# Designing a Nanobody Against a SpoU-Type Methyltransferase Domain, One Edit at a Time

Our target is a bacterial tRNA/rRNA methyltransferase SpoU type domain-containing protein.

Target sequence: MKKLSHSQIVTRQKANMKEPRLSFCVVLNNIRSLFNVGSIFRTADGAGIEKIWLCGITGYPPAADIAKTALGAQERVPWEYTASALDVIRKLKKKGYQIVALEQTTKSIPHHEFRPRNKVCLVIGHEITGVHDDVVDLCDAAIEIEMMGVKNSLNVAVAFGIAAYHIRHCLLKI

Starting nanobody, numbered sequentially along the chain: QVQLVESGGGLVQAGGSLRLSCAASGSIANADTAGWYRQAPGKQRELVAAINIFGIIAYADSVKGRFTLSRDNAKNTVYLQMNSLKPEDTAVYYCNVDRGVDYWGQGTQVTVSS

Co-folded model of the target and the binder:
């Protein structure tokens, strides 16, 4: 086997970019680190996320620390800031979106067992305190990344990538 | 490198007030976030109040209307004014500044007696 050239990769990506974006958005509620916000933008571009909702204390473009990790994705992925994640979630529920928290709860399931409906909003919370209870109470489901070692959680951008690409895969099969 | 020193904690009766200060050894004007967290014995650390680079402030629901976060960029200091204190506010309070890397203070004890 041989590595693809840069031009071969670009050609593949042009074909992929003609695909419609999935009905799959993400809410970032109270993300502290602008580096994590930027990483999530980059991953969201790759996963075909239709929109990022930046809520609470979550920073938004333009910001140098976002640009450092997003590497231009912050100019390609649609986004909007709003103070209230609850208000966004309520609007999305009215539009038929399934609201899914990335959080360890009494009802959470392993991410790979989750089967989304045709419109999904993934909710990501604070790096330390997670998704607040009032937001979780509005969610239709909660998914978690199984932890097999001594650490009980992953970096929020990494956890987002794992969950988002699973949901993307499922949505492509509908 | 930023060092954070909390002060202003102590023992206070319910209904009382305290003002916490967090003096930073470097500029906090361009920090991604700065704020206060607390941890009671046997509980997880929780957000109390934080301010982002745009000046947007978030408070925990349990402290809204009672606590006020402020920042003095000239003094590189973050303040938490805590009014109408309750025994449930008893915890170690930690200052945090995130500039791509987390900086934490050593914590200051707040004890609210009934």
């Amino acid at each position: 086997m041989k590595k693809l050239s840069h031009s071969q990769i670009v050609t593949r990506q042009k074909a992929n970019m003609k695909e419609p974006r999935l009905s799959f958005c993400v809410v970032l509620n109270n993300i502290r680190s602008l580096f994590n916000v930027g990483s999530i933008f980059r991953t969201a571009d790759g996963a075909g996320i239709e929109k990022i909702w930046l809520c609470g204390i979550t920073g938004y473009p333009p910001a140098a620390d976002i640009a450092k990790t997003a590497l231009g994705a912050q100019e390609r992925v649609p986004w909007e800031y709003t103070a209230s994640a609850l208000d966004v979630i309520r609007k999305l529920k009215k539009k038929g979106y399934q609201i899914v928290a990335l959080e360890q709860t009494t009802k959470s399931i392993p991410h790979h067992e989750f089967r989304p409906r045709n419109k999904v909003c993934l909710v990501i919370g604070h790096e330390i305190t997670g998704v607040h209870d009032d937001v979780v109470d509005l969610c239709d489901a909660a998914i978690e990344i199984e932890m097999m070692g001594v650490k009980n959680s992953l970096n929020v951008a990494v956890a987002f990538g794992i969950a988002a690409y699973h949901i993307r895969h499922c949505l492509l099969k509908i | 490198q930023v060092q954070l020193v909390e002060s202003g904690g102590g023992l206070v009766q319910a209904g009382g007030s305290l003002r916490l200060s967090c003096a930073a050894s470097g500029s906090i004007a361009n920090a991604d976030t700065a704020g206060w967290y607390r941890q009671a014995p046997g509980k997880q650390r929780e957000l109390v109040a934080a301010i982002n680079i745009f000046g947007i402030i978030a408070y925990a629901d349990s402290v809204k209307g009672r606590f006020t976060l402020s920042r003095d960029n000239a003094k590189n200091t973050v303040y938490l004014q805590m009014n109408s204190l309750k025994p449930e506010d008893t915890a170690v309070y930690y200052c945090n500044v995130d500039r791509g890397v987390d900086y934490w203070g050593q914590g200051t004890q707040v004890t609210v007696s009934s």

Every structure and every binding effect in this talk comes out of a computation; nobody has measured them at the bench.

## Mutant 1: I56P

We begin in CDR2 of the binder. Ile56 packs against the target's Tyr81, a greasy side chain against an aromatic ring. The edit puts a proline there.

The mutant ranks worse than the parent sequence, which stays as it is. The model can't place Pro56 with confidence, so we have no new contacts to read. A likely reason is that proline is smaller and stiffer than isoleucine, and fills the space beside Tyr81 less well.

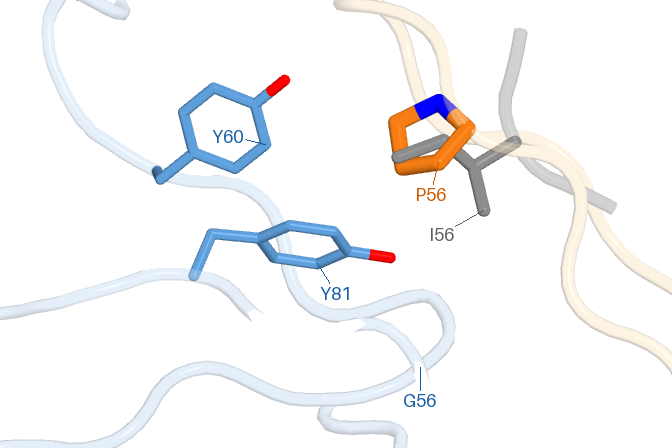
Close-up of I56P, with the old side chain in gray, the new one in orange, and the target's Gly56, Tyr60 and Tyr81 in blue. Throughout, dashed lines are the polar contacts of just the one model drawn; the discussion ignores those that don't recur across predictions.

## Mutant 2: I56R

Same position, same parent sequence, very different chemistry. Ile56 still leans on the target's Tyr81, and now the edit swaps it for a long, positively charged arginine.

This mutant is also predicted to weaken binding, and the edit is dropped. Again the model gives no reliable placement for the new side chain. Perhaps a charged group pays too much to leave water for a spot where a greasy one sat.

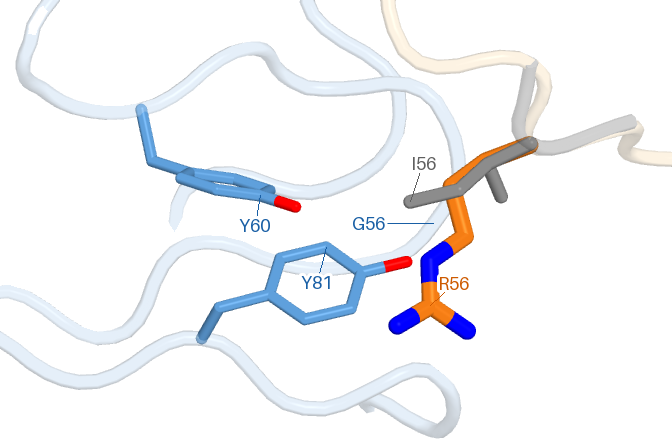
Close-up of I56R, showing the target's Gly56, Tyr60 and Tyr81.

## Mutant 3: D102Q

Now over to CDR3. The binder's Asp102 forms a salt bridge with the target's Arg32, negative against positive. The edit to glutamine keeps the side chain polar but removes its charge.

The mutant ranks lower, so the parent sequence keeps Asp102. Where Gln102 settles is uncertain in the model. The plain inference is that a neutral side chain can't replace the charge pairing with Arg32.

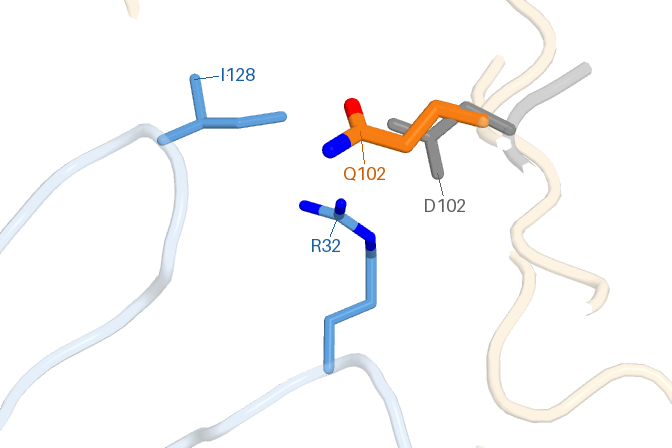
Close-up of D102Q, showing the target's Arg32 and Ile128.

## Mutant 4: A50L

Back in CDR2, the binder's Ala50 is a small side chain that only just reaches the target's Ile57. Leucine is larger and greasier. Does reaching further help?

The mutant ranks level with the parent sequence, which we keep. Leu50 does pack against the target's Arg32 and Ile57, and the binder's Asp32 picks up a contact with the target's Ser33. The added contact seems to bring no net gain; the contacts don't tell us what offsets it.

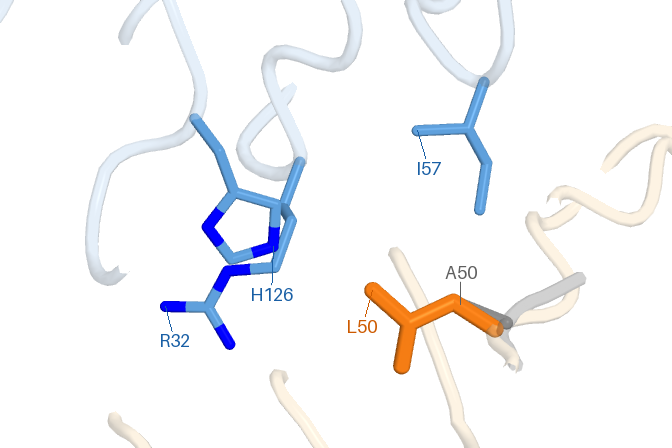
Close-up of A50L, showing the target's Arg32, Ile57 and His126.

## Mutant 5: D32E

In CDR1, the binder's Asp32 hydrogen-bonds to the backbone of the target's Leu34 and packs on that residue. It also sits near the target's Asp65, another negative charge. The edit to glutamate keeps the charge and adds one carbon of length.

This mutant ranks far better, and D32E is carried forward in a new parent sequence. Oddly, Glu32 itself shows fewer contacts: the Leu34 interactions are gone and the like charge remains. The gains lie elsewhere in the binder. Glu46 hydrogen-bonds to the target's His132, Leu47 packs on its Asn30, and Ala58 on its Gly56. Perhaps the longer side chain lets the nanobody settle slightly differently, but that is a guess.

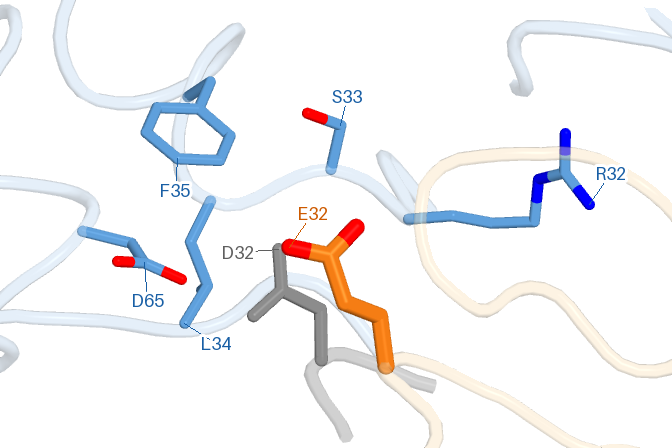
Close-up of D32E, showing the target's Arg32, Ser33, Leu34, Phe35 and Asp65.

## Mutant 6: N96T

The binder's Asn96, in CDR3, hydrogen-bonds to the target's Arg32. Threonine is still polar, but it is shorter and trades the amide for a hydroxyl.

The mutant ranks far worse, and the parent sequence holds. Thr96 has no dependable position in the model. One possibility is that threonine is too short to take over asparagine's polar contact with Arg32.

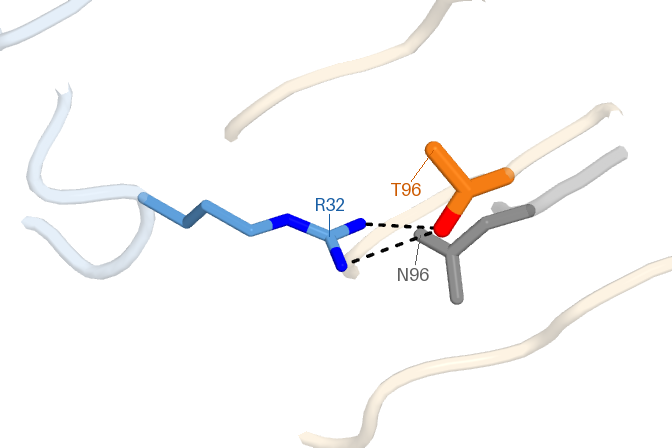
Close-up of N96T, showing the target's Arg32.

## Mutant 7: E32F

We return to CDR1, where Glu32 now sits close to the like-charged Asp65 of the target. The edit replaces it with phenylalanine, which removes the negative charge and adds a large aromatic ring.

The mutant is predicted to weaken binding, so Glu32 stays. Phe32 touches plenty: the target's Ser33, Leu34, Phe35 and Asp65. But the three contacts that appeared with D32E, made by Glu46, Leu47 and Ala58, all disappear. Local packing probably doesn't make up for that wider loss.

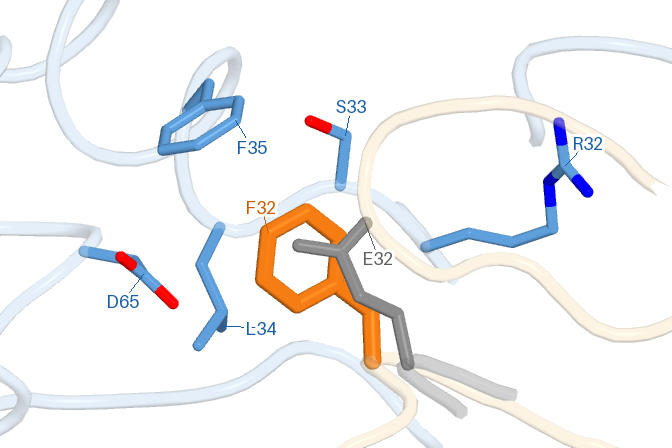
Close-up of E32F, showing the target's Arg32, Ser33, Leu34, Phe35 and Asp65.

## Mutant 8: I56N

In the current parent sequence, the binder's Ile56 packs on both Tyr60 and Tyr81 of the target. Asparagine is a polar side chain of similar size.

The mutant ranks about the same, and the edit is not kept. Asn56 hydrogen-bonds to Tyr60 and still packs on Tyr81. Elsewhere, the binder's Asp61 gains a contact with the target's Asp134, while Ala58 loses one with Ile57. A likely reading is that the new polar contact roughly pays for the greasy packing it replaces.

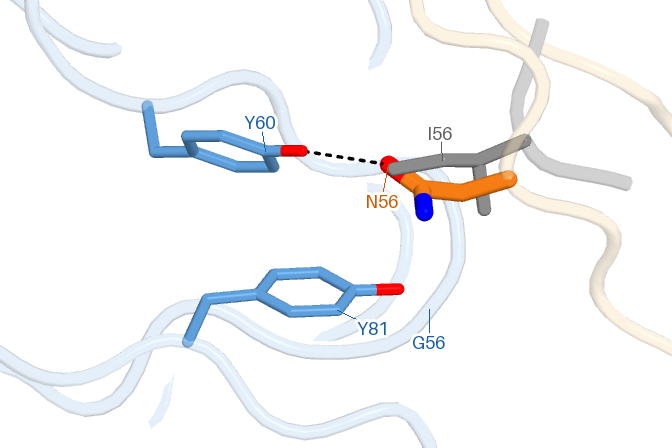
Close-up of I56N, showing the target's Gly56, Tyr60 and Tyr81.

## Mutant 9: I57F

Two residues share a name and number here, so take care. The binder's Ile57, in CDR2, only grazes the target's Ile57. The edit changes the binder's residue to phenylalanine.

The mutant ranks worse and is set aside. Phe57 finds no steady contact on the target, and the binder's Ala50 loses its packing on the target's Ile57. The bulkier ring may disturb its neighbors in CDR2 without earning a contact of its own.

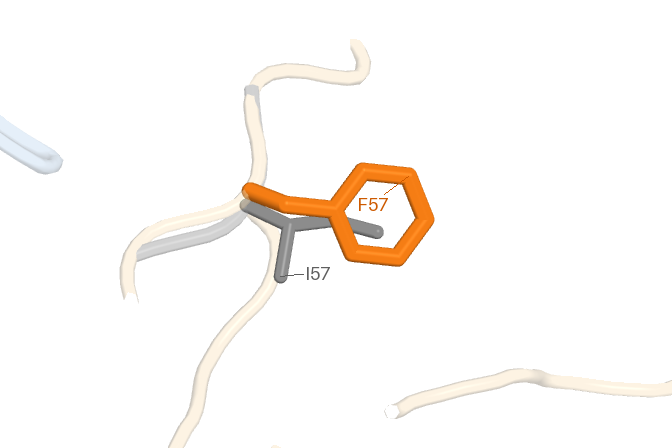
Close-up of I57F, where no target residue is close enough to be drawn.

## Mutant 10: D98N

Asp98, in the binder's CDR3, packs on the target's Arg32 and forms a salt bridge with it. Asparagine has nearly the same shape but no charge. Compare this with D102Q, which also removes a negative charge facing Arg32.

Here the mutant ranks on a par with the parent sequence, which remains unchanged. Asn98 still packs on Arg32, but the salt bridge is gone. The charge at this position seems to contribute little, perhaps because Asp102 already pairs with the same arginine.

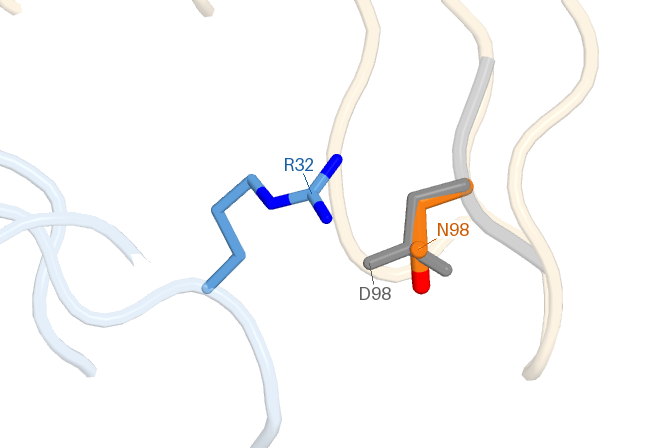
Close-up of D98N, showing the target's Arg32.

## Mutant 11: A50K

The binder's Ala50 now packs on the target's Ile57. We have seen leucine here; this edit brings in lysine, long and positively charged.

The mutant ranks far worse, and alanine remains. The model doesn't settle on a trustworthy position for Lys50. Since the uncharged leucine was tolerated, the positive charge is the likelier problem, with the target's own positive Arg32 nearby.

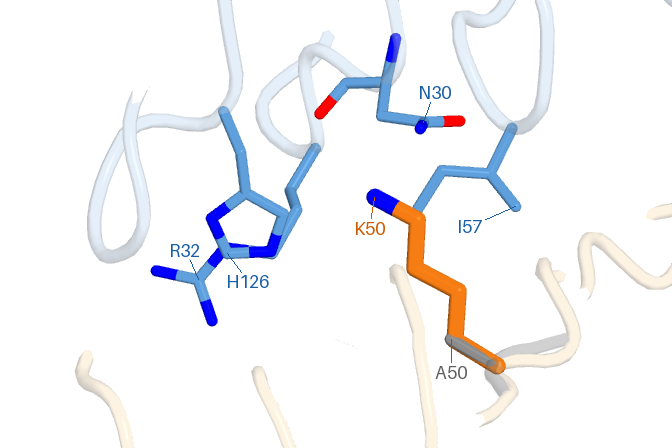
Close-up of A50K, the variant laid onto the earlier design's pose, with the target's Asn30, Arg32, Ile57 and His126.

## Mutant 12: I56F

Once more to the binder's Ile56, packed on the target's Tyr60 and Tyr81. Phenylalanine stays greasy but is bulkier and aromatic. With two tyrosines nearby, what would you guess?

The mutant ranks far lower than the parent sequence, so the edit goes no further. Phe56 can't be placed confidently. Size is a reasonable suspect, since the similarly sized asparagine held its ground, but the contacts can't confirm it.

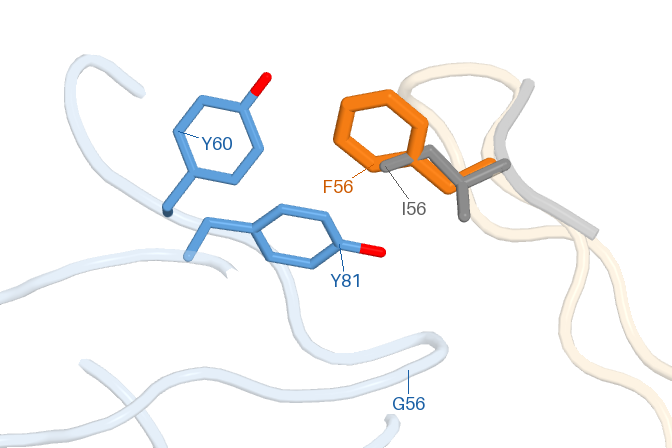
Close-up of I56F, showing the target's Gly56, Tyr60 and Tyr81.

## Mutant 13: E32Q

Glu32 in CDR1 still has the target's Asp65 as a like-charged neighbor. Glutamine keeps the length and removes the charge, which on paper ought to ease that repulsion.

Yet the mutant is predicted to weaken binding, and Glu32 stays. Gln32 even makes more contacts: hydrogen bonds to the target's Ser33, Asp65 and the backbone of Leu34, plus packing on Ser33, Leu34 and Phe35. What goes missing is the hydrogen bond from the binder's Glu46 to the target's His132. That loss may matter, though the contacts don't fully explain the result.

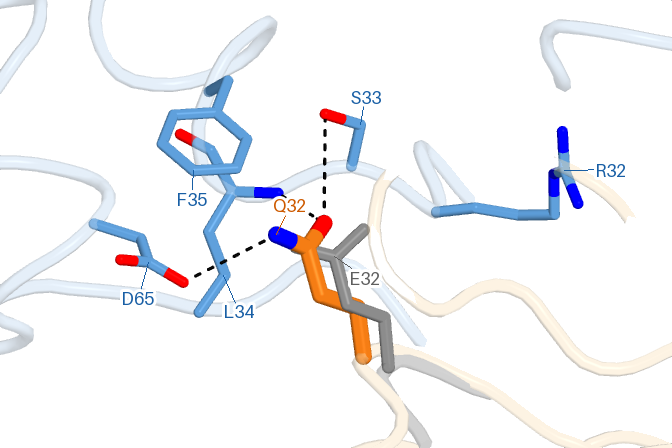
Close-up of E32Q, showing the target's Arg32, Ser33, Leu34, Phe35 and Asp65.

## Mutant 14: D98F

The binder's Asp98 packs on the target's Arg32 and bridges to it through charge. This edit gives up the charge for a large aromatic ring.

The mutant ranks far better, and D98F joins D32E in the parent sequence. Phe98 packs on both Arg32 and Ser33 of the target, although the binder's Asn96 loses its hydrogen bond to Arg32. A broad aromatic face probably covers the arginine well, and D98N has already hinted that the charge here is expendable.

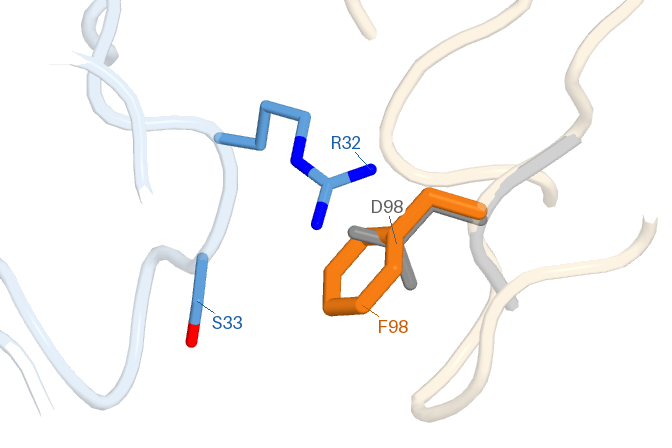
Close-up of D98F, showing the target's Arg32 and Ser33.

## Mutant 15: T33N

In CDR1, the binder's Thr33 packs on the target's Arg32 and Ile57. Asparagine is slightly larger and more polar.

The mutant ranks worse, so Thr33 is retained. Asn33 keeps Arg32 but drops Ile57. Asparagine has no methyl group to offer that greasy residue, which may be the cost.

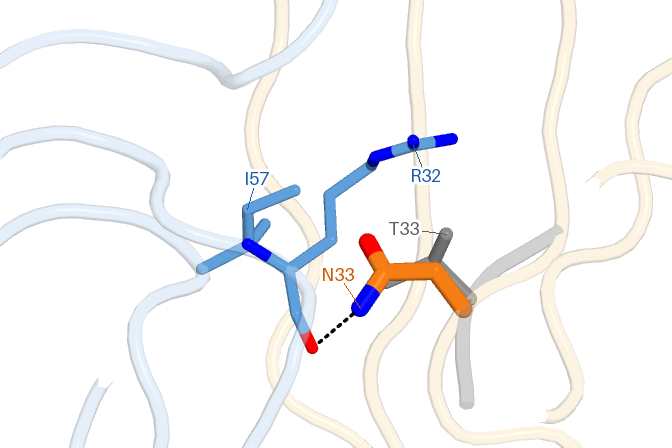
Close-up of T33N, showing the target's Arg32 and Ile57.

## Mutant 16: F98L

This edit tests the new Phe98, which packs on the target's Arg32 and Ser33. Leucine is greasy too, but smaller and without a ring.

The mutant ranks lower, and phenylalanine stays. Leu98 touches Arg32 but not Ser33. The binder's Asn96 regains its hydrogen bond to Arg32, while Glu32 loses one to the backbone of Leu34. It seems that greasiness alone isn't enough here, and the ring's size or aromatic character counts.

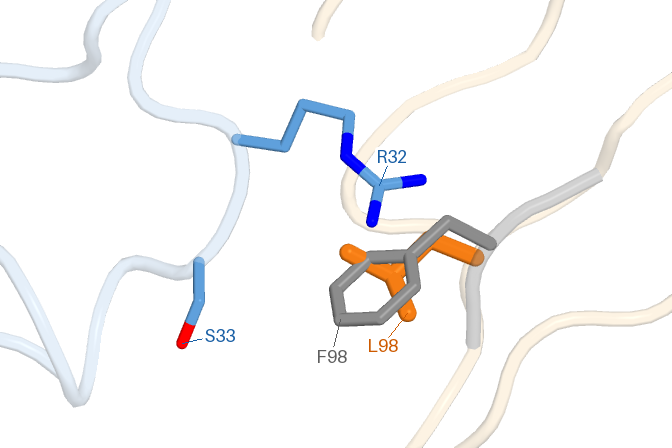
Close-up of F98L, showing the target's Arg32 and Ser33.

## Mutant 17: N96W

With Phe98 in place, the binder's Asn96 only skims the target's Arg32. Tryptophan is the largest side chain available, and aromatic.

The mutant ranks far worse, and the parent sequence stands. Trp96 packs on the target's Arg32 and Ile57, and the binder's Asp102 adds packing on Arg32. More contact, then, but a poorer prediction; crowding is a plausible cause that these contacts can't prove.

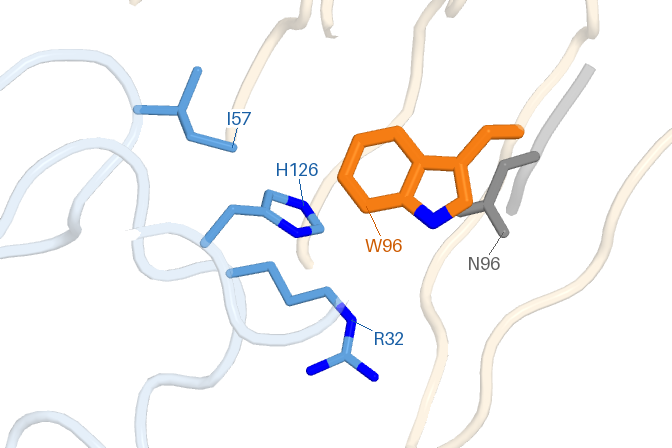
Close-up of N96W, showing the target's Arg32, Ile57 and His126.

## The design we end with

The best design carries two edits, D32E and D98F, and is predicted to bind far better than the starting nanobody.

Final sequence: QVQLVESGGGLVQAGGSLRLSCAASGSIANAETAGWYRQAPGKQRELVAAINIFGIIAYADSVKGRFTLSRDNAKNTVYLQMNSLKPEDTAVYYCNVFRGVDYWGQGTQVTVSS

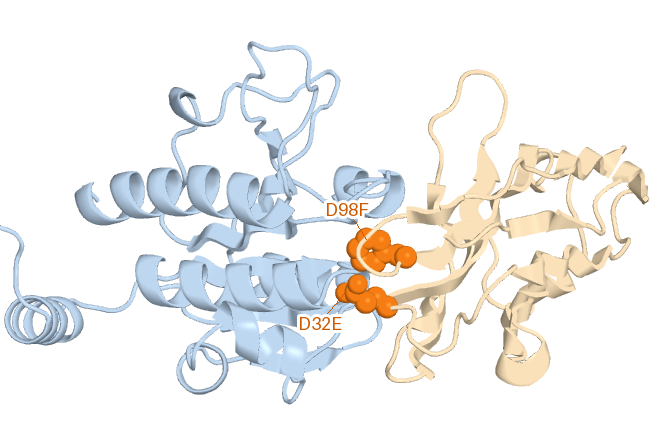
The whole final complex, with the target in pale blue, the binder in pale orange, and the side chains that differ from the start as orange spheres.

## What this target wants from a binder

Much of the story turns on the target's Arg32. The predictions favor a large aromatic side chain at binder position 98, where phenylalanine beats both aspartate and leucine. They also favor keeping the negative charge of Asp102, though only glutamine was tried against it. At position 96, keep asparagine: both the smaller threonine and the much larger tryptophan rank far worse.

Position 32 favors glutamate over aspartate, phenylalanine and glutamine. Its own contacts don't explain why, so watch whether Glu46 still reaches the target's His132.

Near the target's Ile57, the predictions favor small or greasy, uncharged side chains: alanine at 50, where leucine is no better and lysine far worse, and threonine at 33 rather than asparagine. The binder's Ile57 is best left alone, at least against phenylalanine.

Beside the target's Tyr60 and Tyr81, position 56 accepts isoleucine or asparagine. Avoid proline, arginine and phenylalanine there.

The broader lesson is that more contacts don't guarantee a better prediction. E32Q, E32F and N96W all gain local contacts and still rank worse.